The binder covers a helical face of the target that mixes greasy and charged ground: leucines and an alanine down the middle, glutamates along one stretch, arginines at the edges and in a neighboring loop. The target is an integrase domain-containing protein from Gammaproteobacteria, and the binder is a 65-residue minibinder that meets it with its second and third helices. Everything here, structures and binding effects alike, was computed from models, and none of it has been tested at the bench.

Target sequence: IGARVGQIYFGVSELGWVKIQSALTPDAGAILEMQRALGLRAIEAIRSGQADTLLRLHRELTERGCARVFDGTKGARPRLVHPADVGRALAAVQRALEILEASGRRYLLARAEGAETTGLKQATKVYSDLCSRAKIQSHAARYAFAEERMQAYRNEGLSQREARIATSLDLGHGDGRGRYVASVYVRNG
Starting binder: SIREKMIEILPKMSNDELEKLYFEIYEFLRKNKGDSPEVKVMRAFLRLVRKFILERAERSARESQ

Structure prediction before any mutation:
Amino acid sequence: IGARVGQIYFGVSELGWVKIQSALTPDAGAILEMQRALGLRAIEAIRSGQADTLLRLHRELTERGCARVFDGTKGARPRLVHPADVGRALAAVQRALEILEASGRRYLLARAEGAETTGLKQATKVYSDLCSRAKIQSHAARYAFAEERMQAYRNEGLSQREARIATSLDLGHGDGRGRYVASVYVRNG
Amino acid sequence: SIREKMIEILPKMSNDELEKLYFEIYEFLRKNKGDSPEVKVMRAFLRLVRKFILERAERSARESQ
């Protein structure tokens, strides 16, 4: 499992992901898998762990092969995520729904004592602690998504630069074209 | 049986009705913890309703392509 830190985010095998998830509670593992499959920030995956959001994600992935993410995003600004593996994304969302339904909770993530998470800081801390115990930084899931998405864009014929820009948009690194242009004009004007 | 009645009724429900039913069962389960026979039946119903919602969405997506 991910032997070296500097490259660890891109070197974790699928067997390594399975072992990491088996060390997590089912709810935390489902959140990590959503991060891996959809390129979500931890806070985005945690906030998306609600039945109405999960049903919407599944519908959008099914209908369009991409999905809007806005729960937990910067400034509540939506972005489209284009998974290279739509089947994995659908499975991740369906697994999250199944765990949530079995739990009977409003939110997917539970505290260690079984109490529902009521605040963003509490949910994030619980998830961070669980990931740390499984010896993974949750953002490694986003980097694995990015690596996969980059490669798929390159295989589709995009240049390295084009693939990097498209992947950056999927990850929510801002509206590079609009914000980049506005930033340049403000600096120069 | 109740299961047979659900299988007969669900195909006739609109998408809005299916989602409303899903969340009604979901809220029942949030308020009724445990493993009583009633709770187990309602969990099975929740999964069945979800299956109809998801499969109908898949069918609609194929027909629109």

In the starting model, the binder's Tyr22, Phe23 and Tyr26 (helix 2) lay against the target's Ala51, Asp52, Leu55, Leu100 and Glu101. From helix 3, the binder's Arg50 paired with the target's Glu98 and Glu101. This start was the first working design.

Variant 1: p.Arg50Trp

p.Arg50Trp — predicted effect: unfavorable for binding. The working design stayed as it was. Arg50, in helix 3, had rested on the target's Leu97 and Glu101 and formed salt bridges with Glu98 and Glu101. The model gave no trustworthy placement for Trp50. A likely reason is charge: Trp is large enough to cover the leucine but cannot pair with two glutamates.

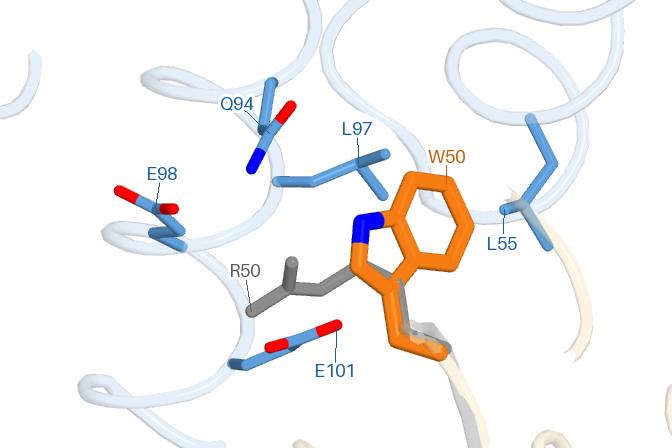
Close-up of p.Arg50Trp laid onto the earlier design's pose (old side chain gray, new one orange, target blue), with the target's Leu55, Gln94, Leu97, Glu98 and Glu101. In every panel, a dashed line is a polar contact in that particular model; the text goes by what most predictions agree on, which may be fewer bonds.

Variant 2: p.Tyr22Ser

p.Tyr22Ser, compared with the working design, was predicted to reduce affinity for the target, so it was dropped. Tyr22, in helix 2, had sat against the target's Leu55 and Glu101 and hydrogen-bonded to Glu101. Where Ser22 would settle was unclear in the model. Ser keeps a hydroxyl but loses the ring, so it was probably too small to cover Leu55.

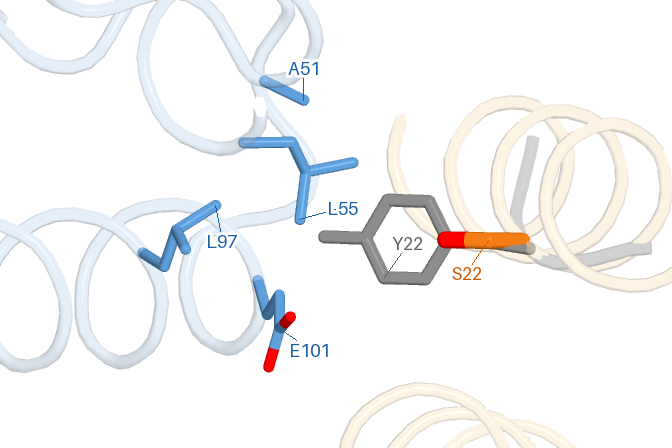
Close-up of p.Tyr22Ser laid onto the earlier design's pose, with the target's Ala51, Leu55, Leu97 and Glu101.

Variant 3: p.Arg50Tyr

It was through p.Arg50Tyr that the binder was modified, and its predicted affinity for the target fell. The mutation was not kept. The Arg50 contacts at stake were again those with the target's Leu97, Glu98 and Glu101, and the model could not place Tyr50 reliably. As with Trp, an aromatic ring brings no positive charge to this acidic patch, which probably mattered.

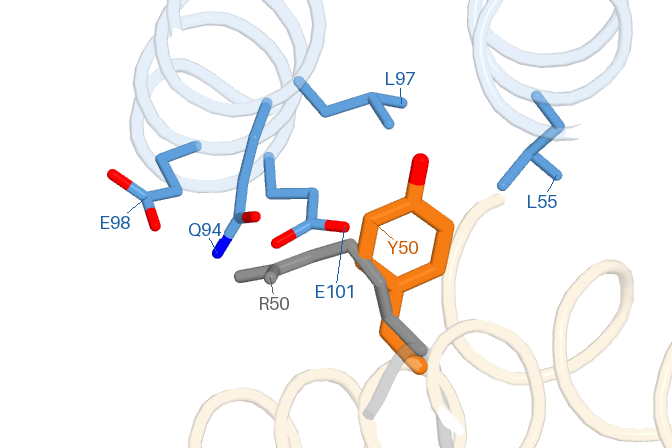
Close-up of p.Arg50Tyr laid onto the earlier design's pose, with the target's Leu55, Gln94, Leu97, Glu98 and Glu101.

Variant 4: p.Arg30Asn

p.Arg30Asn — predicted effect: unfavorable for binding. The working design was unchanged. Arg30, near the end of helix 2, had lain along the target's Arg105 and Arg106 and formed a salt bridge with Glu116, despite the like charge of Arg106 nearby. Asn30 had no dependable modeled position. Asn is shorter and uncharged, so it presumably could not replace the Glu116 pairing.

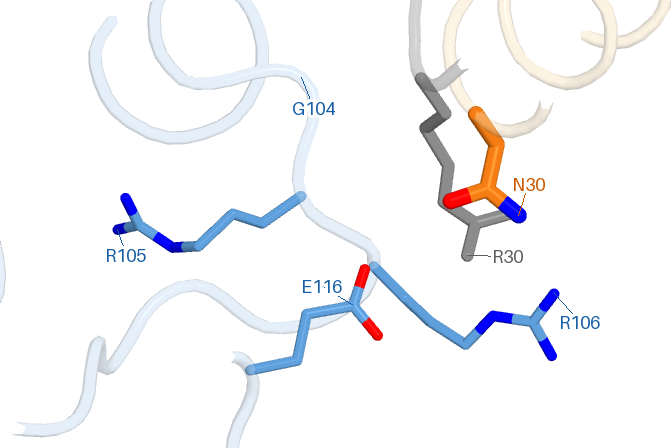
Close-up of p.Arg30Asn, with the target's Gly104, Arg105, Arg106 and Glu116.

Variant 5: p.Tyr26Glu

p.Tyr26Glu, compared with the working design, was predicted to weaken affinity for the target, and it was set aside. Tyr26, in helix 2, had nestled against the target's Ala51 and Leu100, with its side chain hydrogen-bonded to the backbone of Arg105. The model was not confident about Glu26. The probable problem was a negative charge placed against two nonpolar residues.

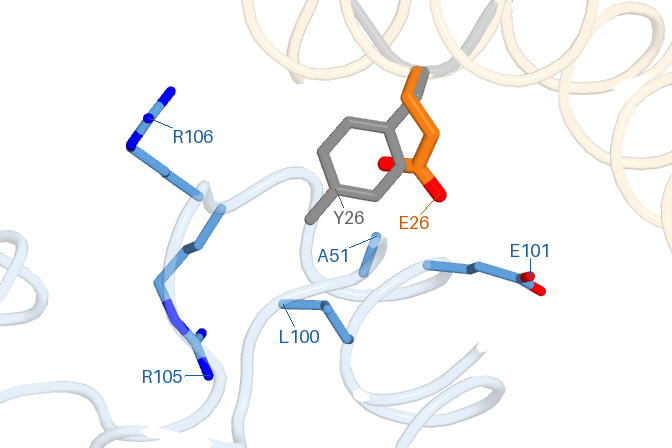
Close-up of p.Tyr26Glu laid onto the earlier design's pose, with the target's Ala51, Leu100, Glu101, Arg105 and Arg106.

Variant 6: p.Ala57Tyr

It was through p.Ala57Tyr that the binder was modified, and its predicted affinity for the target rose by a large margin. This variant became the working design. Ala57, in helix 3, had only grazed the target's Thr62; Tyr57 lay against both Arg59 and Thr62. Binder Arg43 and Ser60 also picked up contacts, with Ala102 and Glu63, while binder Glu19 lost its salt bridge with Arg59. The larger aromatic side chain probably helped by filling space that Ala had left open.

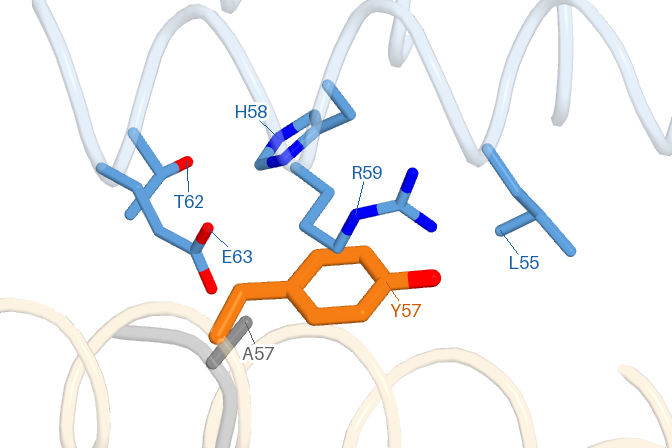
Close-up of p.Ala57Tyr, with the target's Leu55, His58, Arg59, Thr62 and Glu63.

Variant 7: p.Leu46Val, p.Arg47Ala, p.Arg50Glu and p.Leu54Tyr

p.Leu46Val, p.Arg47Ala, p.Arg50Glu and p.Leu54Tyr — predicted effect: strongly unfavorable for binding. None was kept. All four sit in helix 3. Leu46 had touched the target's Glu101, Arg47 was only marginally near it, Arg50 had held Leu97 and Glu101, and Leu54 had covered His58 and Gln94. No new side chain could be placed with confidence. Arg50Glu set negative against negative, a plausible contributor, but the four changes cannot be separated.

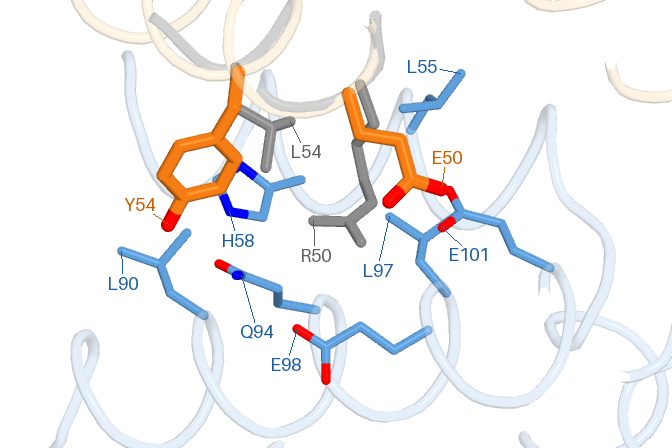
Close-up of p.Leu54Tyr and p.Arg50Glu laid onto the earlier design's pose, with the target's Leu55, His58, Leu90, Gln94, Leu97, Glu98 and Glu101.

Variant 8: p.Arg30Tyr

p.Arg30Tyr, compared with the working design, was predicted to reduce affinity for the target by a wide margin, so the mutation was rejected. By this stage Arg30 made only loose contact with the target's Gly104, Arg105 and Arg106. Tyr30 pressed more firmly on the two arginines, yet binder Arg43 and Ser60 lost their contacts with Ala102 and Glu63. Those losses may have contributed, but the contacts do not fully explain so large a drop.

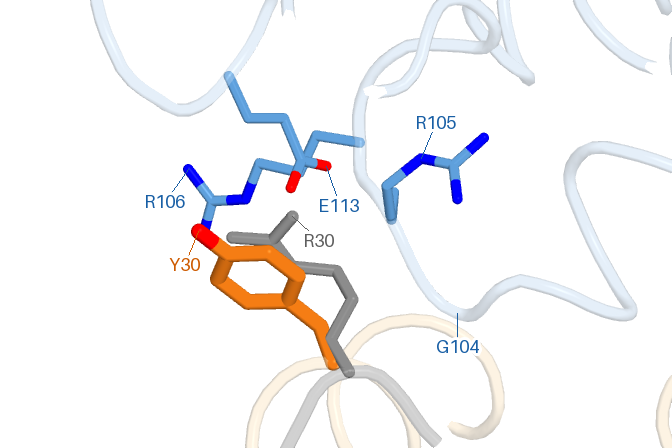
Close-up of p.Arg30Tyr, with the target's Gly104, Arg105, Arg106 and Glu113.

Variant 9: p.Glu58Leu

It was through p.Glu58Leu that the binder was modified, and its predicted affinity for the target fell sharply. The working design carried on without it. Glu58, in helix 3, had rested on the target's Thr62, and the model left the position of Leu58 uncertain. One modest contact does not account for a loss this large, and the cause stays open.

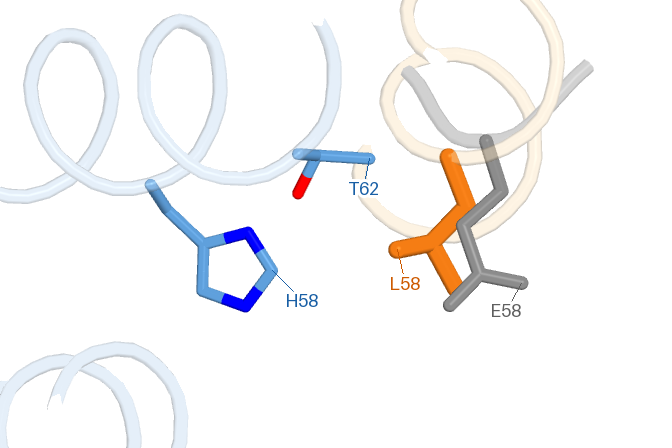
Close-up of p.Glu58Leu laid onto the earlier design's pose, with the target's His58 and Thr62.

Variant 10: p.Phe23Asn

p.Phe23Asn — predicted effect: unfavorable for binding. Phe23 was retained. This helix 2 residue had lain against the target's Ala51, Asp52 and Leu55, and Asn23 kept only faint contact with them. Binder Asp16 and Glu19 gained salt bridges with Arg59, but Arg43 and Ser60 lost their contacts. A small polar side chain was probably a poor substitute for a ring beside Ala51 and Leu55.

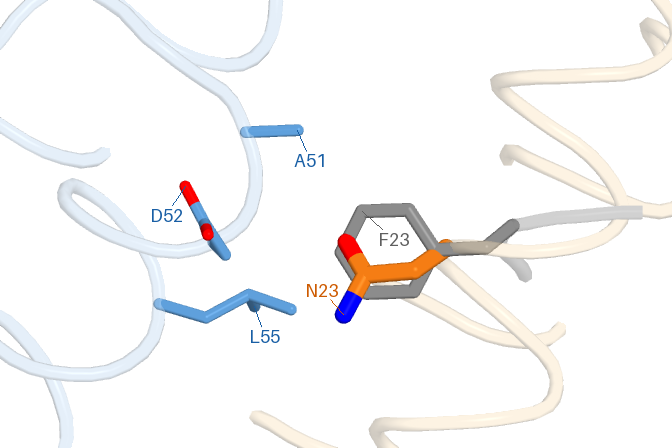
Close-up of p.Phe23Asn, with the target's Ala51, Asp52 and Leu55.

Variant 11: p.Tyr22His

p.Tyr22His, compared with the working design, was predicted to reduce affinity for the target severely, and Tyr22 stayed. The contacts at risk were those with the target's Leu55 and Glu101, including the hydrogen bond to Glu101. His22 could not be placed reliably. His does have a ring, but a smaller and more polar one, which probably covers Leu55 less well.

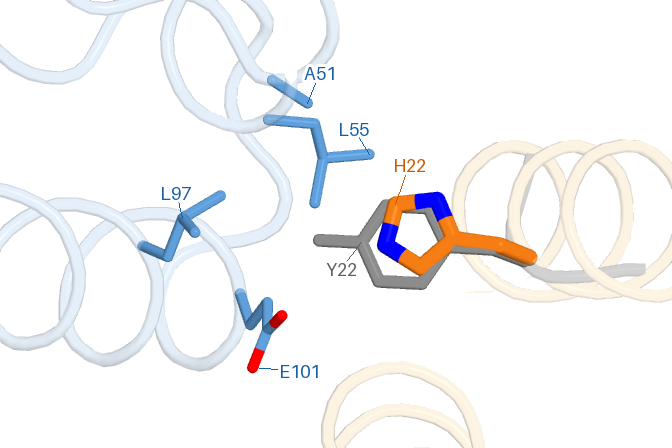
Close-up of p.Tyr22His laid onto the earlier design's pose, with the target's Ala51, Leu55, Leu97 and Glu101.

Variant 12: p.Tyr26Phe

It was through p.Tyr26Phe that the binder was modified, and its predicted affinity for the target rose by a large margin. This variant became the new working design. Phe26 kept the contacts with the target's Ala51 and Leu100 but gave up the hydrogen bond to the Arg105 backbone, and binder Arg43 lost its contacts with Ala102. A fully nonpolar ring may simply suit this spot better, though the listed contacts alone would not have foretold the gain.

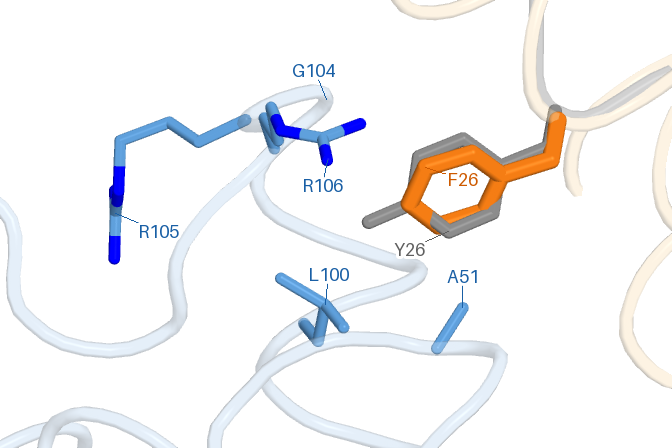
Close-up of p.Tyr26Phe, with the target's Ala51, Leu100, Gly104, Arg105 and Arg106.

Variant 13: p.Phe23Arg, p.Met42Gln, p.Leu46Ile and p.Leu54Phe

p.Phe23Arg, p.Met42Gln, p.Leu46Ile and p.Leu54Phe — predicted effect: roughly neutral for binding. The working design was left alone. Arg23 kept only a slight touch on the target's Asp52, losing Ala51 and Leu55. Residue 42 had no steady contact before or after, and Ile46 still met Glu101. Phe54 held His58 and Gln94 and added Leu97. The loss at 23 and the gain at 54 may have offset each other, but the set does not prove it.

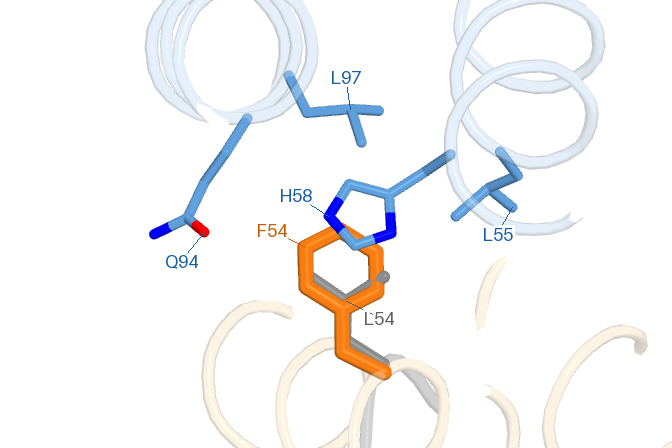
Close-up of p.Leu54Phe, with the target's Leu55, His58, Gln94 and Leu97.

Variant 14: p.Lys5Glu, p.Arg43His, p.Leu54Phe and p.Glu58Ala

p.Lys5Glu, p.Arg43His, p.Leu54Phe and p.Glu58Ala, compared with the working design, were together predicted to enhance affinity for the target, and all four were carried forward. Residue 5, in helix 1, had no steady target contact either way. His43 settled on the target's Ala102, Phe54 reached Leu97 as well as His58 and Gln94, and Ala58 kept little of the Thr62 contact. Binder Tyr57 also gained a hydrogen bond to the Leu55 backbone. The added nonpolar contact at 54 may have helped, but no single mutation can claim the gain.

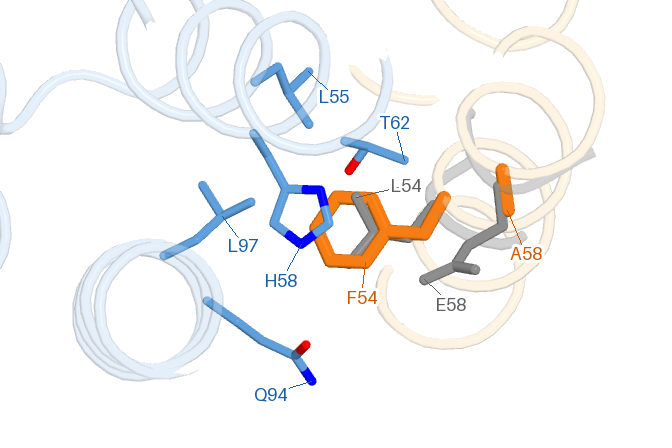
Close-up of p.Leu54Phe and p.Glu58Ala, with the target's Leu55, His58, Thr62, Gln94 and Leu97.

Variant 15: p.Tyr57Met

It was through p.Tyr57Met that the binder was modified, and its predicted affinity for the target fell. Tyr57 was kept. Met57 still covered the target's His58, Arg59 and Thr62, but the hydrogen bond to the Leu55 backbone disappeared, and binder Ser60 lost its contacts with Glu63. Met has no hydroxyl to make that bond, which probably explains part of the drop.

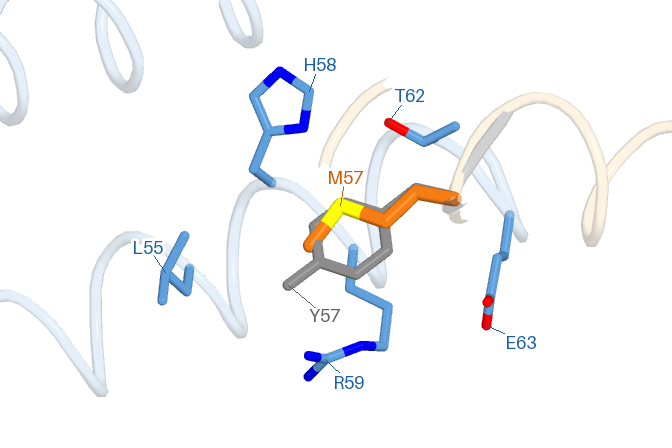
Close-up of p.Tyr57Met, with the target's Leu55, His58, Arg59, Thr62 and Glu63.

The best design overall was therefore the one from variant 14. It carried Glu5, Phe26, His43, Phe54, Tyr57 and Ala58, and was predicted to bind far better than the start.

Final binder: SIREEMIEILPKMSNDELEKLYFEIFEFLRKNKGDSPEVKVMHAFLRLVRKFIFERYARSARESQ

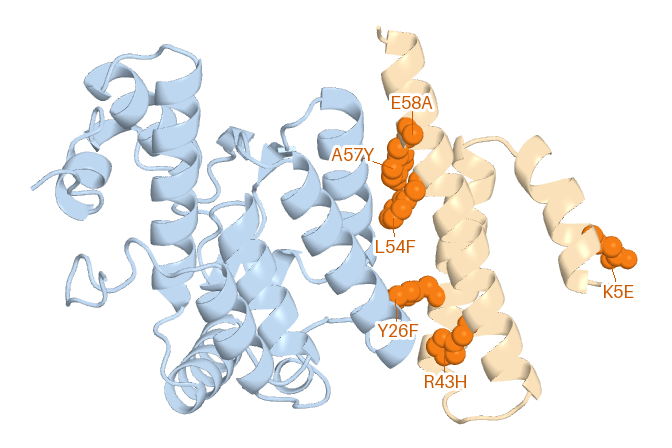
The whole final complex, target pale blue and binder pale orange, with the side chains that differ from the start shown as orange spheres.

What this target wants, as far as the predictions go, is an aromatic stripe on helix 2 and a mixed one on helix 3. At binder position 22 they favored Tyr, which pairs a ring with a hydrogen bond to the target's Glu101; Ser and His both lost out. At 26 they favored Phe over Tyr against Ala51 and Leu100, and a charged Glu did poorly. Phe23 looked better than Asn, while Arg there was only tried in a group that came out even, so that preference is less firm.

On helix 3, position 50 calls for a positive charge facing Glu98 and Glu101: Trp and Tyr were each predicted to be worse, and Glu failed as part of a group. Position 57 favored Tyr over both Ala and Met. Phe at 54 is promising for its reach to Leu97, but it was never tested alone. Arg30 is best left in place, since Asn and Tyr both scored as losses, even though its contacts don't fully say why. Position 58 is murkier: Leu looked very poor, and Ala was acceptable within a winning group. Above all, the predictions advise against negative charge facing the target's glutamates and against small or polar side chains where its Ala51 and Leu55 need covering.